The surface that this binder covers on the flavoprotein WrbA consists of a helix near the end of the target chain, the short tail that follows it, and a neighbouring loop. It is largely nonpolar, with charged side chains around its margins. The binder is a 79-residue minibinder with two helices.

Target sequence: MKRLLIVYHSQSGHTAQLADAVKAGADTADGIEVRCLKAFDAGVDDLAQCNALLLGTPENFGYMSGALKDFFDRTYYPLEGQLTGLPFAIFISAGNDGTNAVREIRRIATGYGWREVSEPHIARGEIQPADLDACHAIGAAMAEGLAMGIF

Starting binder sequence: MSEEERERERRRREAARTQLARMYDKLSREYLAAVAAGRPPSPEEEEEIQRKLRRLLRAIQRVDERSAEQEREEEEERR

Co-folded model of the target and the binder:
């Protein structure tokens, strides 16, 4: 069974709302195991066993959260060279921007050799229904694409 | 099902359709870019790309069929 892994960090609850929507969307697909973990709870084994990856973080001070960076720091060298082509997508909560967090995650993903397969969603300010709808759609499309072998 | 719930499902289905269409476009553009750079796919790679594009179109079609089904259900409820 193919596994979709969602790894996220949330402090204020904003990113957690987005992650819940992503998971709900992914759960609509048949034949996919969906795992949703906070960044501090995710590790090498979780990443090594997934077939697609969704990454969520607030933008703090123009960067990704320290928790998501810690996940990358703990997993990069143990898995170096082993996850080339892993499909991934990004979701961000931000005050008024979020684009630098996306850029920094993309830089790390390039080092892993991952393949970005969906456009990121950036929720700015308070979470609106449209943000939840967009994240639900990302989760559904990622899980469906994985189930059908599109990646 | 309330009107609000139907509208939410419609919005989410349309957003998912948009994501699938973007996946189709991205795969198509990557193929064209590889050809333009003088690195065309092998026949086997070409078949794999075409298979993925067909699957994406089928997924989009299923979303459209579900949308049409919902519209018919709503019309029946108004009768």
């Amino acid at each position: 069974m193919k596994r979709l892994l969602i790894v996220y960090h949330s402090q204020s609850g904003h990113t957690a709302q987005l992650a819940d929507a992503v998971k709900a969307g992914a759960d609509t697909a048949d034949g996919i195991e969906v795992r949703c973990l906070k960044a501090f709870d995710a590790g090498v084994d979780d990443l090594a066993q997934c077939n697609a990856l969704l990454l969520g973080t607030p933008e703090n001070f123009g960067y990704m959260s320290g928790a998501l960076k810690d996940f990358f720091d703990r997993t990069y060298y143990p898995l170096e060279g082993q996850l080339t082509g892993l499909p991934f997508a990004i979701f961000i909560s931000a005050g008024n921007d979020g684009t630098n967090a996306v850029r920094e995650i993309r830089r790390i993903a390039t080092g892993y050799g991952w393949r970005e397969v969906s456009e990121p969603h950036i929720a700015r300010g308070e979470i609106q229904p449209a943000d939840l709808d967009a994240c639900h759609a990302i989760g559904a499309a990622m899980a469906e694409g994985l189930a059908m072998g599109i990646f | 099902m309330s009107e609000e719930e139907r509208e939410r499902e419609r919005r989410r289905r349309e957003a998912a359709r948009t994501q699938l269409a973007r996946m189709y476009d991205k795969l198509s553009r990557e193929y064209l870019a590889a050809v333009a750079a003088g690195r065309p796919p092998s026949p086997e790679e070409e078949e794999e790309i075409q298979r993925k594009l067909r699957r994406l179109l089928r997924a989009i079609q299923r979303v459209d069929e579900r949308s049409a089904e919902q519209e018919r259900e709503e019309e029946e409820e108004r009768r």

Every structure and every effect on binding described here comes from computation, not from experiment. Each step makes an edit to the baseline, the best design found so far, and is judged against it.

In the starting model, the binder's first helix runs from the target's Asp133 and His136, across Ala137, Ile138 and Ala141, to Phe151 and the loop spanning Arg115 to Ser118. Its second helix meets the target's Glu144, Met148 and Ile150.

The first step changes Arg12 to Asn in the binder's first helix. The arginine rests against the target's Asp133 and His136 and forms a salt bridge with the aspartate. The binder with this edit is predicted to bind far less avidly than the baseline. No reliable bound arrangement emerges, so its contacts cannot be described. Asparagine is shorter and uncharged, and probably cannot replace arginine's combination of reach and positive charge.

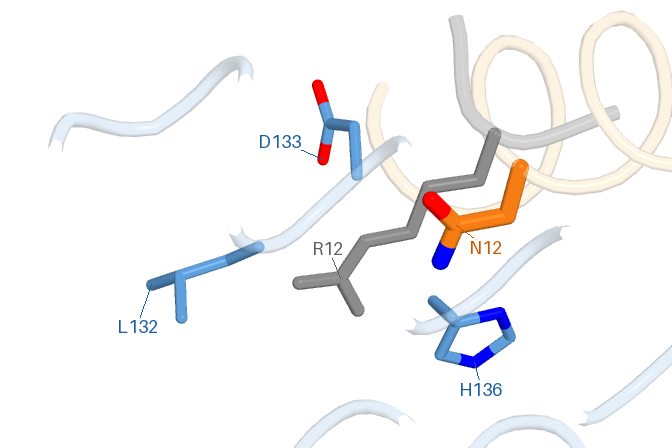
Arg12 to Asn near the target's Leu132, Asp133 and His136, with the old side chain in gray, the new one in orange and target residues in blue. Here and below, any dashes link polar atoms that lie close in one sampled model; some don't hold up in repeat predictions, and the text doesn't count them.

The adjacent binder residue, Arg11, also forms a salt bridge with the target's Asp133. Changing Arg11 to Leu produces looser predicted binding than the baseline. Again, the model cannot place the binder with confidence. Leucine offers a carboxylate neither charge nor hydrogen bonds, so the loss of the arginine's pairing is a likely cause.

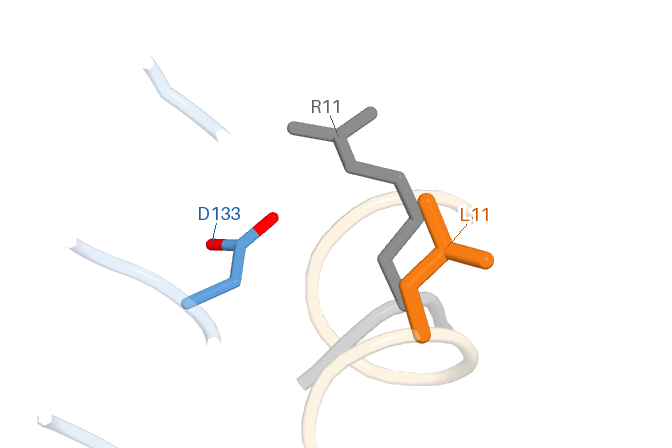
Arg11 to Leu, shown with the target's Asp133.

Further along the first helix, Met23 lies against the target's Ala141, Met142 and Phe151. When the edit Met23 to Phe is tried, modelled binding rises. The ring keeps the contacts with Ala141 and Phe151 and exchanges Met142 for Ile150. A broad, rigid aromatic side chain plausibly fits this nonpolar patch between the target's helix and tail better than a flexible methionine. The edit is carried into the baseline.

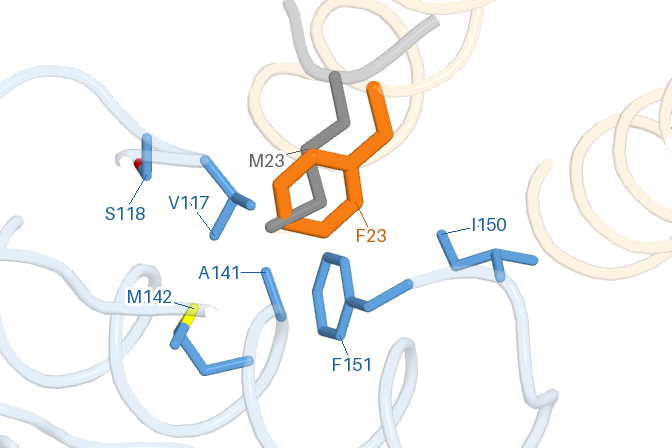
Met23 to Phe among the target's Val117, Ser118, Ala141, Met142, Ile150 and Phe151.

The binder is next altered by Gln19 to Ile, a turn earlier on the same helix. In the baseline, the glutamine hydrogen-bonds to the target's Ser118 and touches Ala137 and Ala141. The predicted grip on the target is greatly tightened. Isoleucine gives up the hydrogen bond but packs against Ala137, Ile138 and Ala141. The binder's Ala16 and Leu20 also regain contacts they had in the starting design, with Ala137 and Ala141 respectively. The small target alanines seem to let a branched hydrocarbon sit close to the helix, and that fit apparently outweighs the polar bond. The baseline now carries both Ile19 and Phe23.

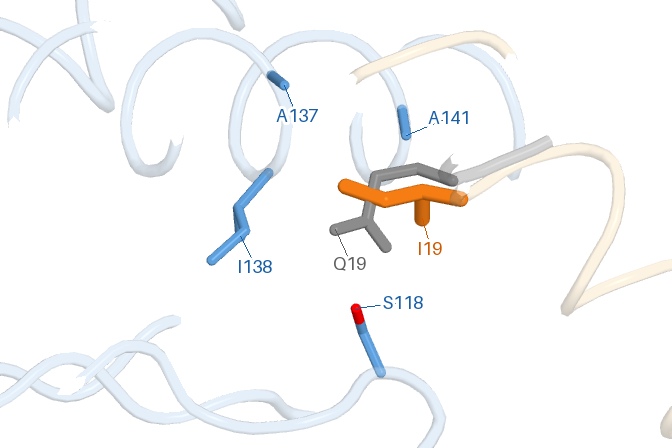
Gln19 to Ile beside the target's Ser118, Ala137, Ile138 and Ala141.

The following step changes the binder's Ala15 to Phe, where the alanine only grazes the target's Ala137. The computed outcome is a loss of binding. The new ring contacts the target's Asp133, Ala134 and Ala137, and the binder's Phe23 picks up Val117, but Ala16 and Leu20 lose their hold on the target's alanines. The bulky ring may wedge the helices apart, so that new contacts come at the expense of a better existing fit.

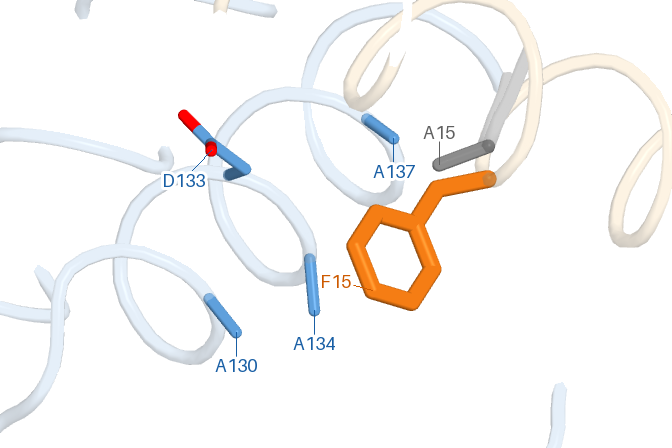
Ala15 to Phe near the target's Ala130, Asp133, Ala134 and Ala137.

Glu76 to Ala alters a residue near the end of the binder's second helix that has no lasting contact with the target. By the model's account, this variant may well bind as tightly as the baseline. The alanine makes no steady contact either, which presumably explains why removing the charge matters so little. The edit is not kept.

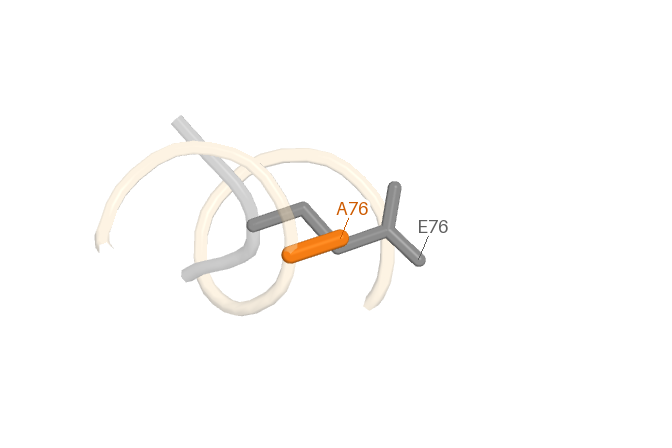
Glu76 to Ala, with no target residue close enough to be drawn.

Back on the first helix, Leu20 sits against the target's Ala141. With Leu20 changed to Arg, the binder is expected to bind much less avidly than the baseline. The arginine forms a salt bridge with the target's Glu144, but the contact with Ala141 disappears, as does that between the binder's Ala16 and the target's Ala137. The ion pair appears to be poor compensation for disturbing the close nonpolar packing at the centre of the interface.

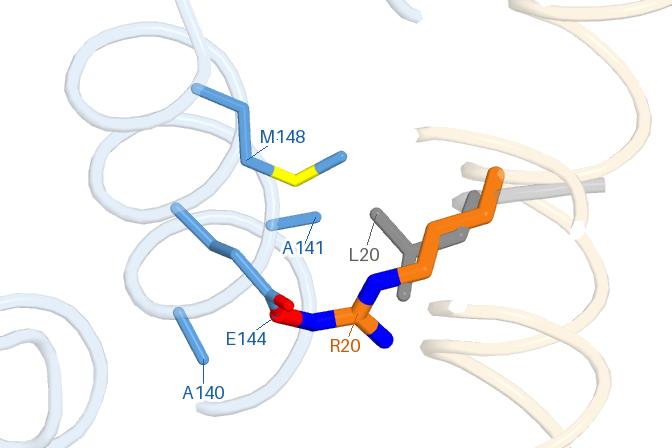
Leu20 to Arg beside the target's Ala140, Ala141, Glu144 and Met148.

The binder's Lys26 brushes Arg115 and Glu116 in the target's loop. Changing Lys26 to Arg produces essentially equivalent predicted binding. The arginine leans on Arg115 and Val117, which also brings its positive charge close to that of Arg115. Extra packing and repulsion may cancel, or this peripheral position may simply contribute little. The baseline retains lysine.

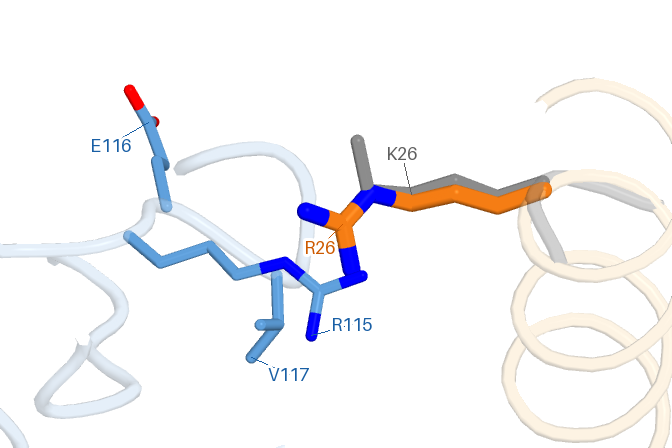
Lys26 to Arg next to the target's Arg115, Glu116 and Val117.

On the binder's second helix, Lys52 lies against Ile150 in the target's tail. When Lys52 to Ser is tried, binding drops sharply in the model. Serine scarcely reaches Ile150, and other contacts shift. The binder's Phe23 leaves Ala141 and gains Val117; its Arg55 stops packing on Met148 and gains a hydrogen bond to the backbone of Gly149; and its Arg62 comes to rest on Met148. Lysine's long, flexible hydrocarbon stem may be what holds the tail in a favourable position.

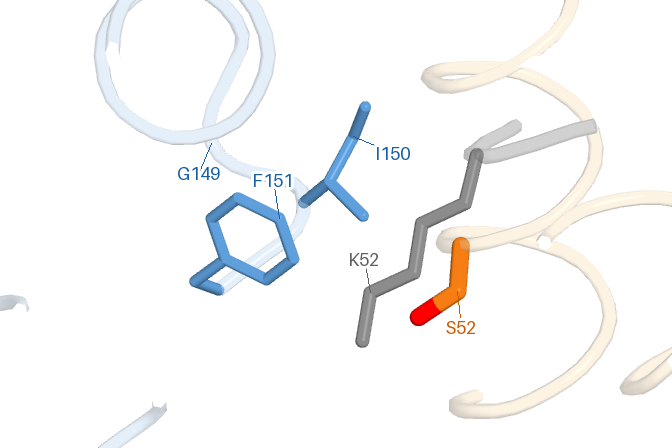
Lys52 to Ser beside the target's Gly149, Ile150 and Phe151.

The binder is then altered by Ala59 to Ser, at a second-helix position in contact with the target's Met148. Its computed grip stays about as it was. Serine touches the same methionine, and the added hydroxyl seems small enough to be accommodated without offering any advantage. Alanine remains in the baseline.

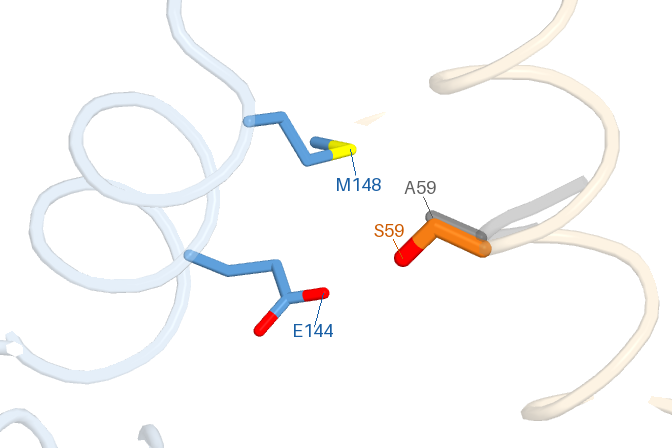
Ala59 to Ser near the target's Glu144 and Met148.

Another step returns to the binder residue that lies on the target's Ile150, changing Lys52 to His. The predicted outcome is a large loss of binding. Histidine still packs against Ile150, yet the binder's Phe23 loses that residue while gaining Val117, and its Ala59 loses Met148. Merely touching Ile150 is therefore insufficient. Both serine and histidine lack lysine's reach and dependable positive charge, and both accompany rearrangements around the tail, although the contacts do not reveal which property matters more.

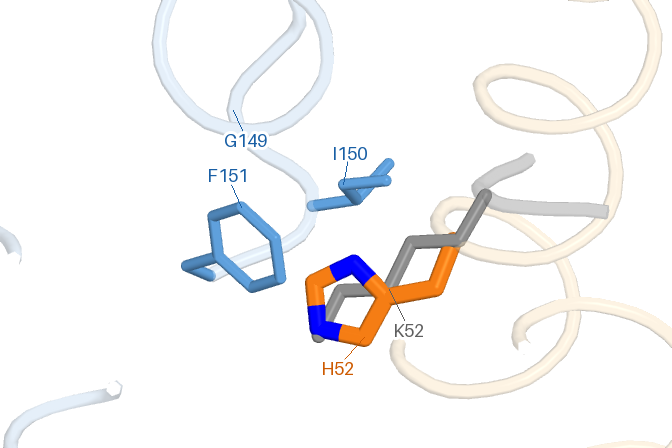
Lys52 to His beside the target's Gly149, Ile150 and Phe151.

Arg12 to Glu reverses the charge of the binder residue that bridges to the target's Asp133 and rests on His136. Taken alone, this variant is expected to bind far less tightly than the baseline. Glutamate still touches His136, but it places a negative charge near Asp133. An attraction has become a likely repulsion, though the earlier asparagine result suggests that losing the arginine is costly in itself.

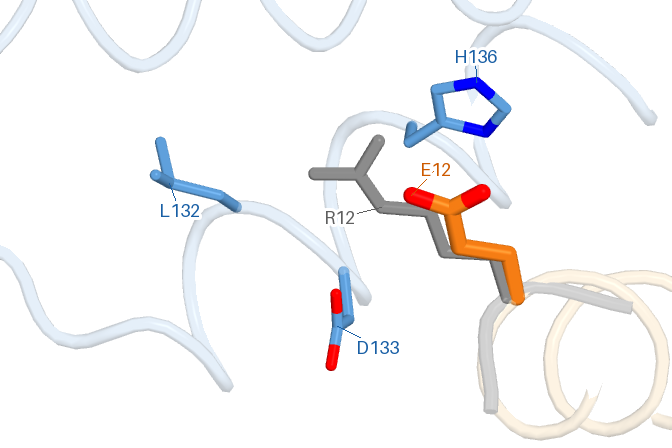
Arg12 to Glu near the target's Leu132, Asp133 and His136.

Near the start of the binder's first helix, Arg6 has no persistent contact with the target. The binder with Arg6 changed to Phe should, according to the model, bind about as avidly as the baseline. The ring finds no stable partner on the target, so even this considerable change in chemistry probably lies too far from the interface to register. It is not carried forward.

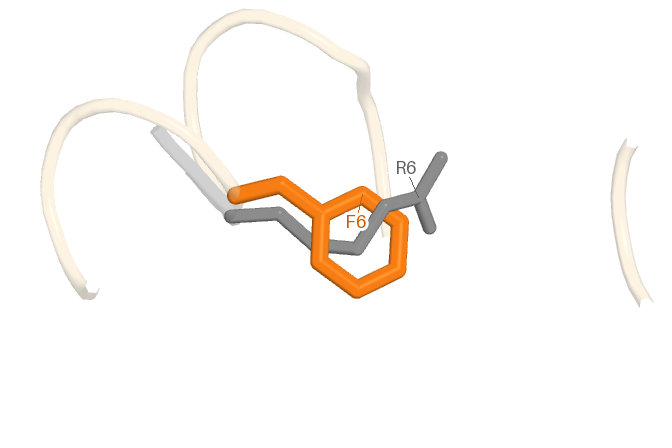
Arg6 to Phe, with no target residue near enough to appear.

Arg12 to Ile puts a branched hydrocarbon in place of the binder arginine that contacts the target's Asp133 and His136. Compared with the baseline, it produces much looser modelled binding. Isoleucine packs against Asp133, His136 and Ala137 but cannot form the salt bridge. The binder's Arg8 now pairs with Asp133 and its Phe23 reaches Val117, while its Leu20 comes off Ala141. Neither nonpolar packing nor a substitute bridge from another position seems able to replace Arg12.

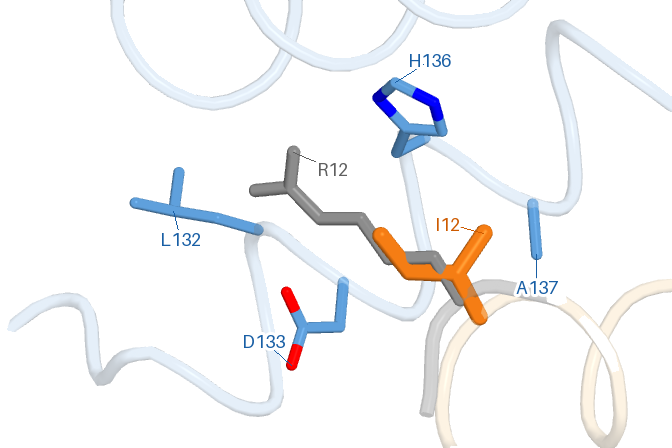
Arg12 to Ile among the target's Leu132, Asp133, His136 and Ala137.

In the baseline, the binder's Arg11 both lies against the target's Asp133 and forms a salt bridge with it. When Arg11 to Lys is tried, predicted binding falls steeply. Lysine makes only glancing contact with Asp133, and the binder's Arg8 again takes up a bridge to it. Read alongside the leucine variant, this suggests that the position needs more than a positive charge: arginine's longer reach and flat guanidinium group, which can donate paired hydrogen bonds, probably suit the carboxylate.

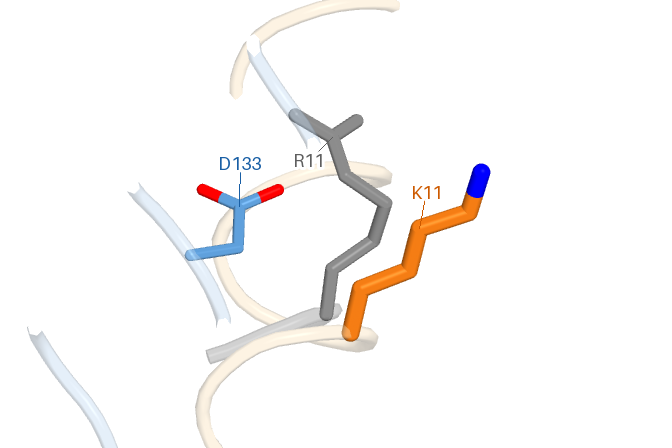
Arg11 to Lys, shown with the target's Asp133.

The binder is also altered by Arg12 to Ser, which sets a small polar residue where arginine meets the target's Asp133 and His136. Its grip is thereby much loosened in the prediction. As with asparagine, no dependable bound structure is obtained. A short, neutral side chain presumably supplies neither the ion pair nor the packing of arginine.

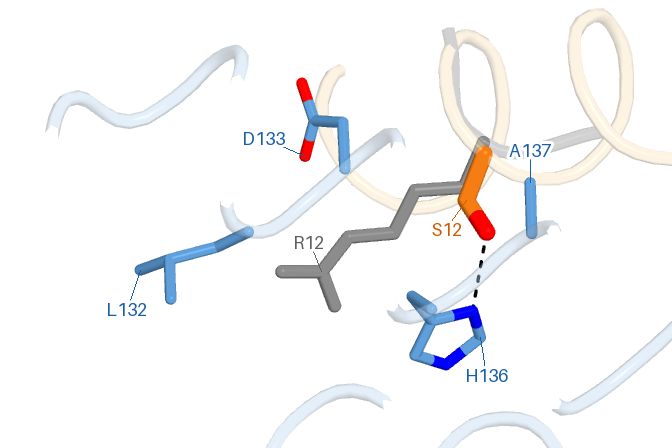
Arg12 to Ser near the target's Leu132, Asp133, His136 and Ala137.

Arg12 to Val places a compact nonpolar residue at the same binder position, again replacing the arginine that engages the target's Asp133 and His136. The computed outcome is a large loss of binding. Valine touches only His136, and the binder's Leu20 loses Ala141, as it does in the isoleucine variant. Polar, acidic and nonpolar replacements all fare poorly, which suggests that the bridge from Arg12 to Asp133 helps to seat the first helix.

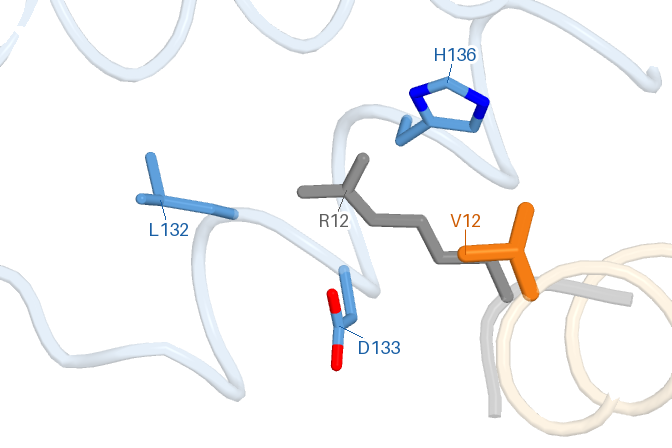
Arg12 to Val near the target's Leu132, Asp133 and His136.

The best design overall carries two edits, Met23 to Phe and Gln19 to Ile. It is predicted to bind far better than the starting design, and its interface is modelled with confidence.

Final binder sequence: MSEEERERERRRREAARTILARFYDKLSREYLAAVAAGRPPSPEEEEEIQRKLRRLLRAIQRVDERSAEQEREEEEERR

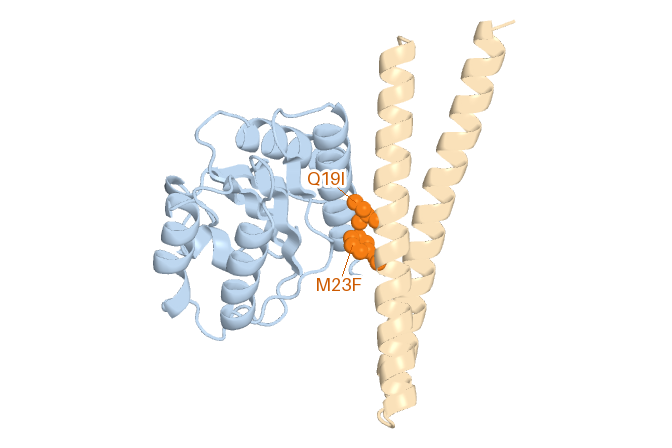
The whole final complex, with the target in pale blue, the binder in pale orange and the side chains that differ from the start as orange spheres.

Against this target, the predictions favour a closely fitted nonpolar centre with long basic side chains at its edges. On the binder's first helix, the centre calls for a branched hydrocarbon at position 19 against the target's Ala137, Ile138 and Ala141, leucine at position 20 against Ala141, and an aromatic ring at position 23 against Ala141, Ile150 and Phe151. Arginines at binder positions 11 and 12 are favoured opposite the target's Asp133, and even lysine is a poor substitute at position 11. On the second helix, the models prefer lysine at position 52 against the target's Ile150 and accept either alanine or serine at position 59 against Met148. The binder's Ala16, Arg55, Leu56 and Arg62 also contact the target, but their individual contributions are untested, while positions 6, 26 and 76 tolerate the edits tried.

The predictions argue against replacing either arginine that pairs with Asp133, shortening the side chain at binder position 52, placing a bulky ring at position 15, or introducing a charge at position 20. In these models, a new contact is seldom worth having if it displaces the packing on the target's Ala137 and Ala141.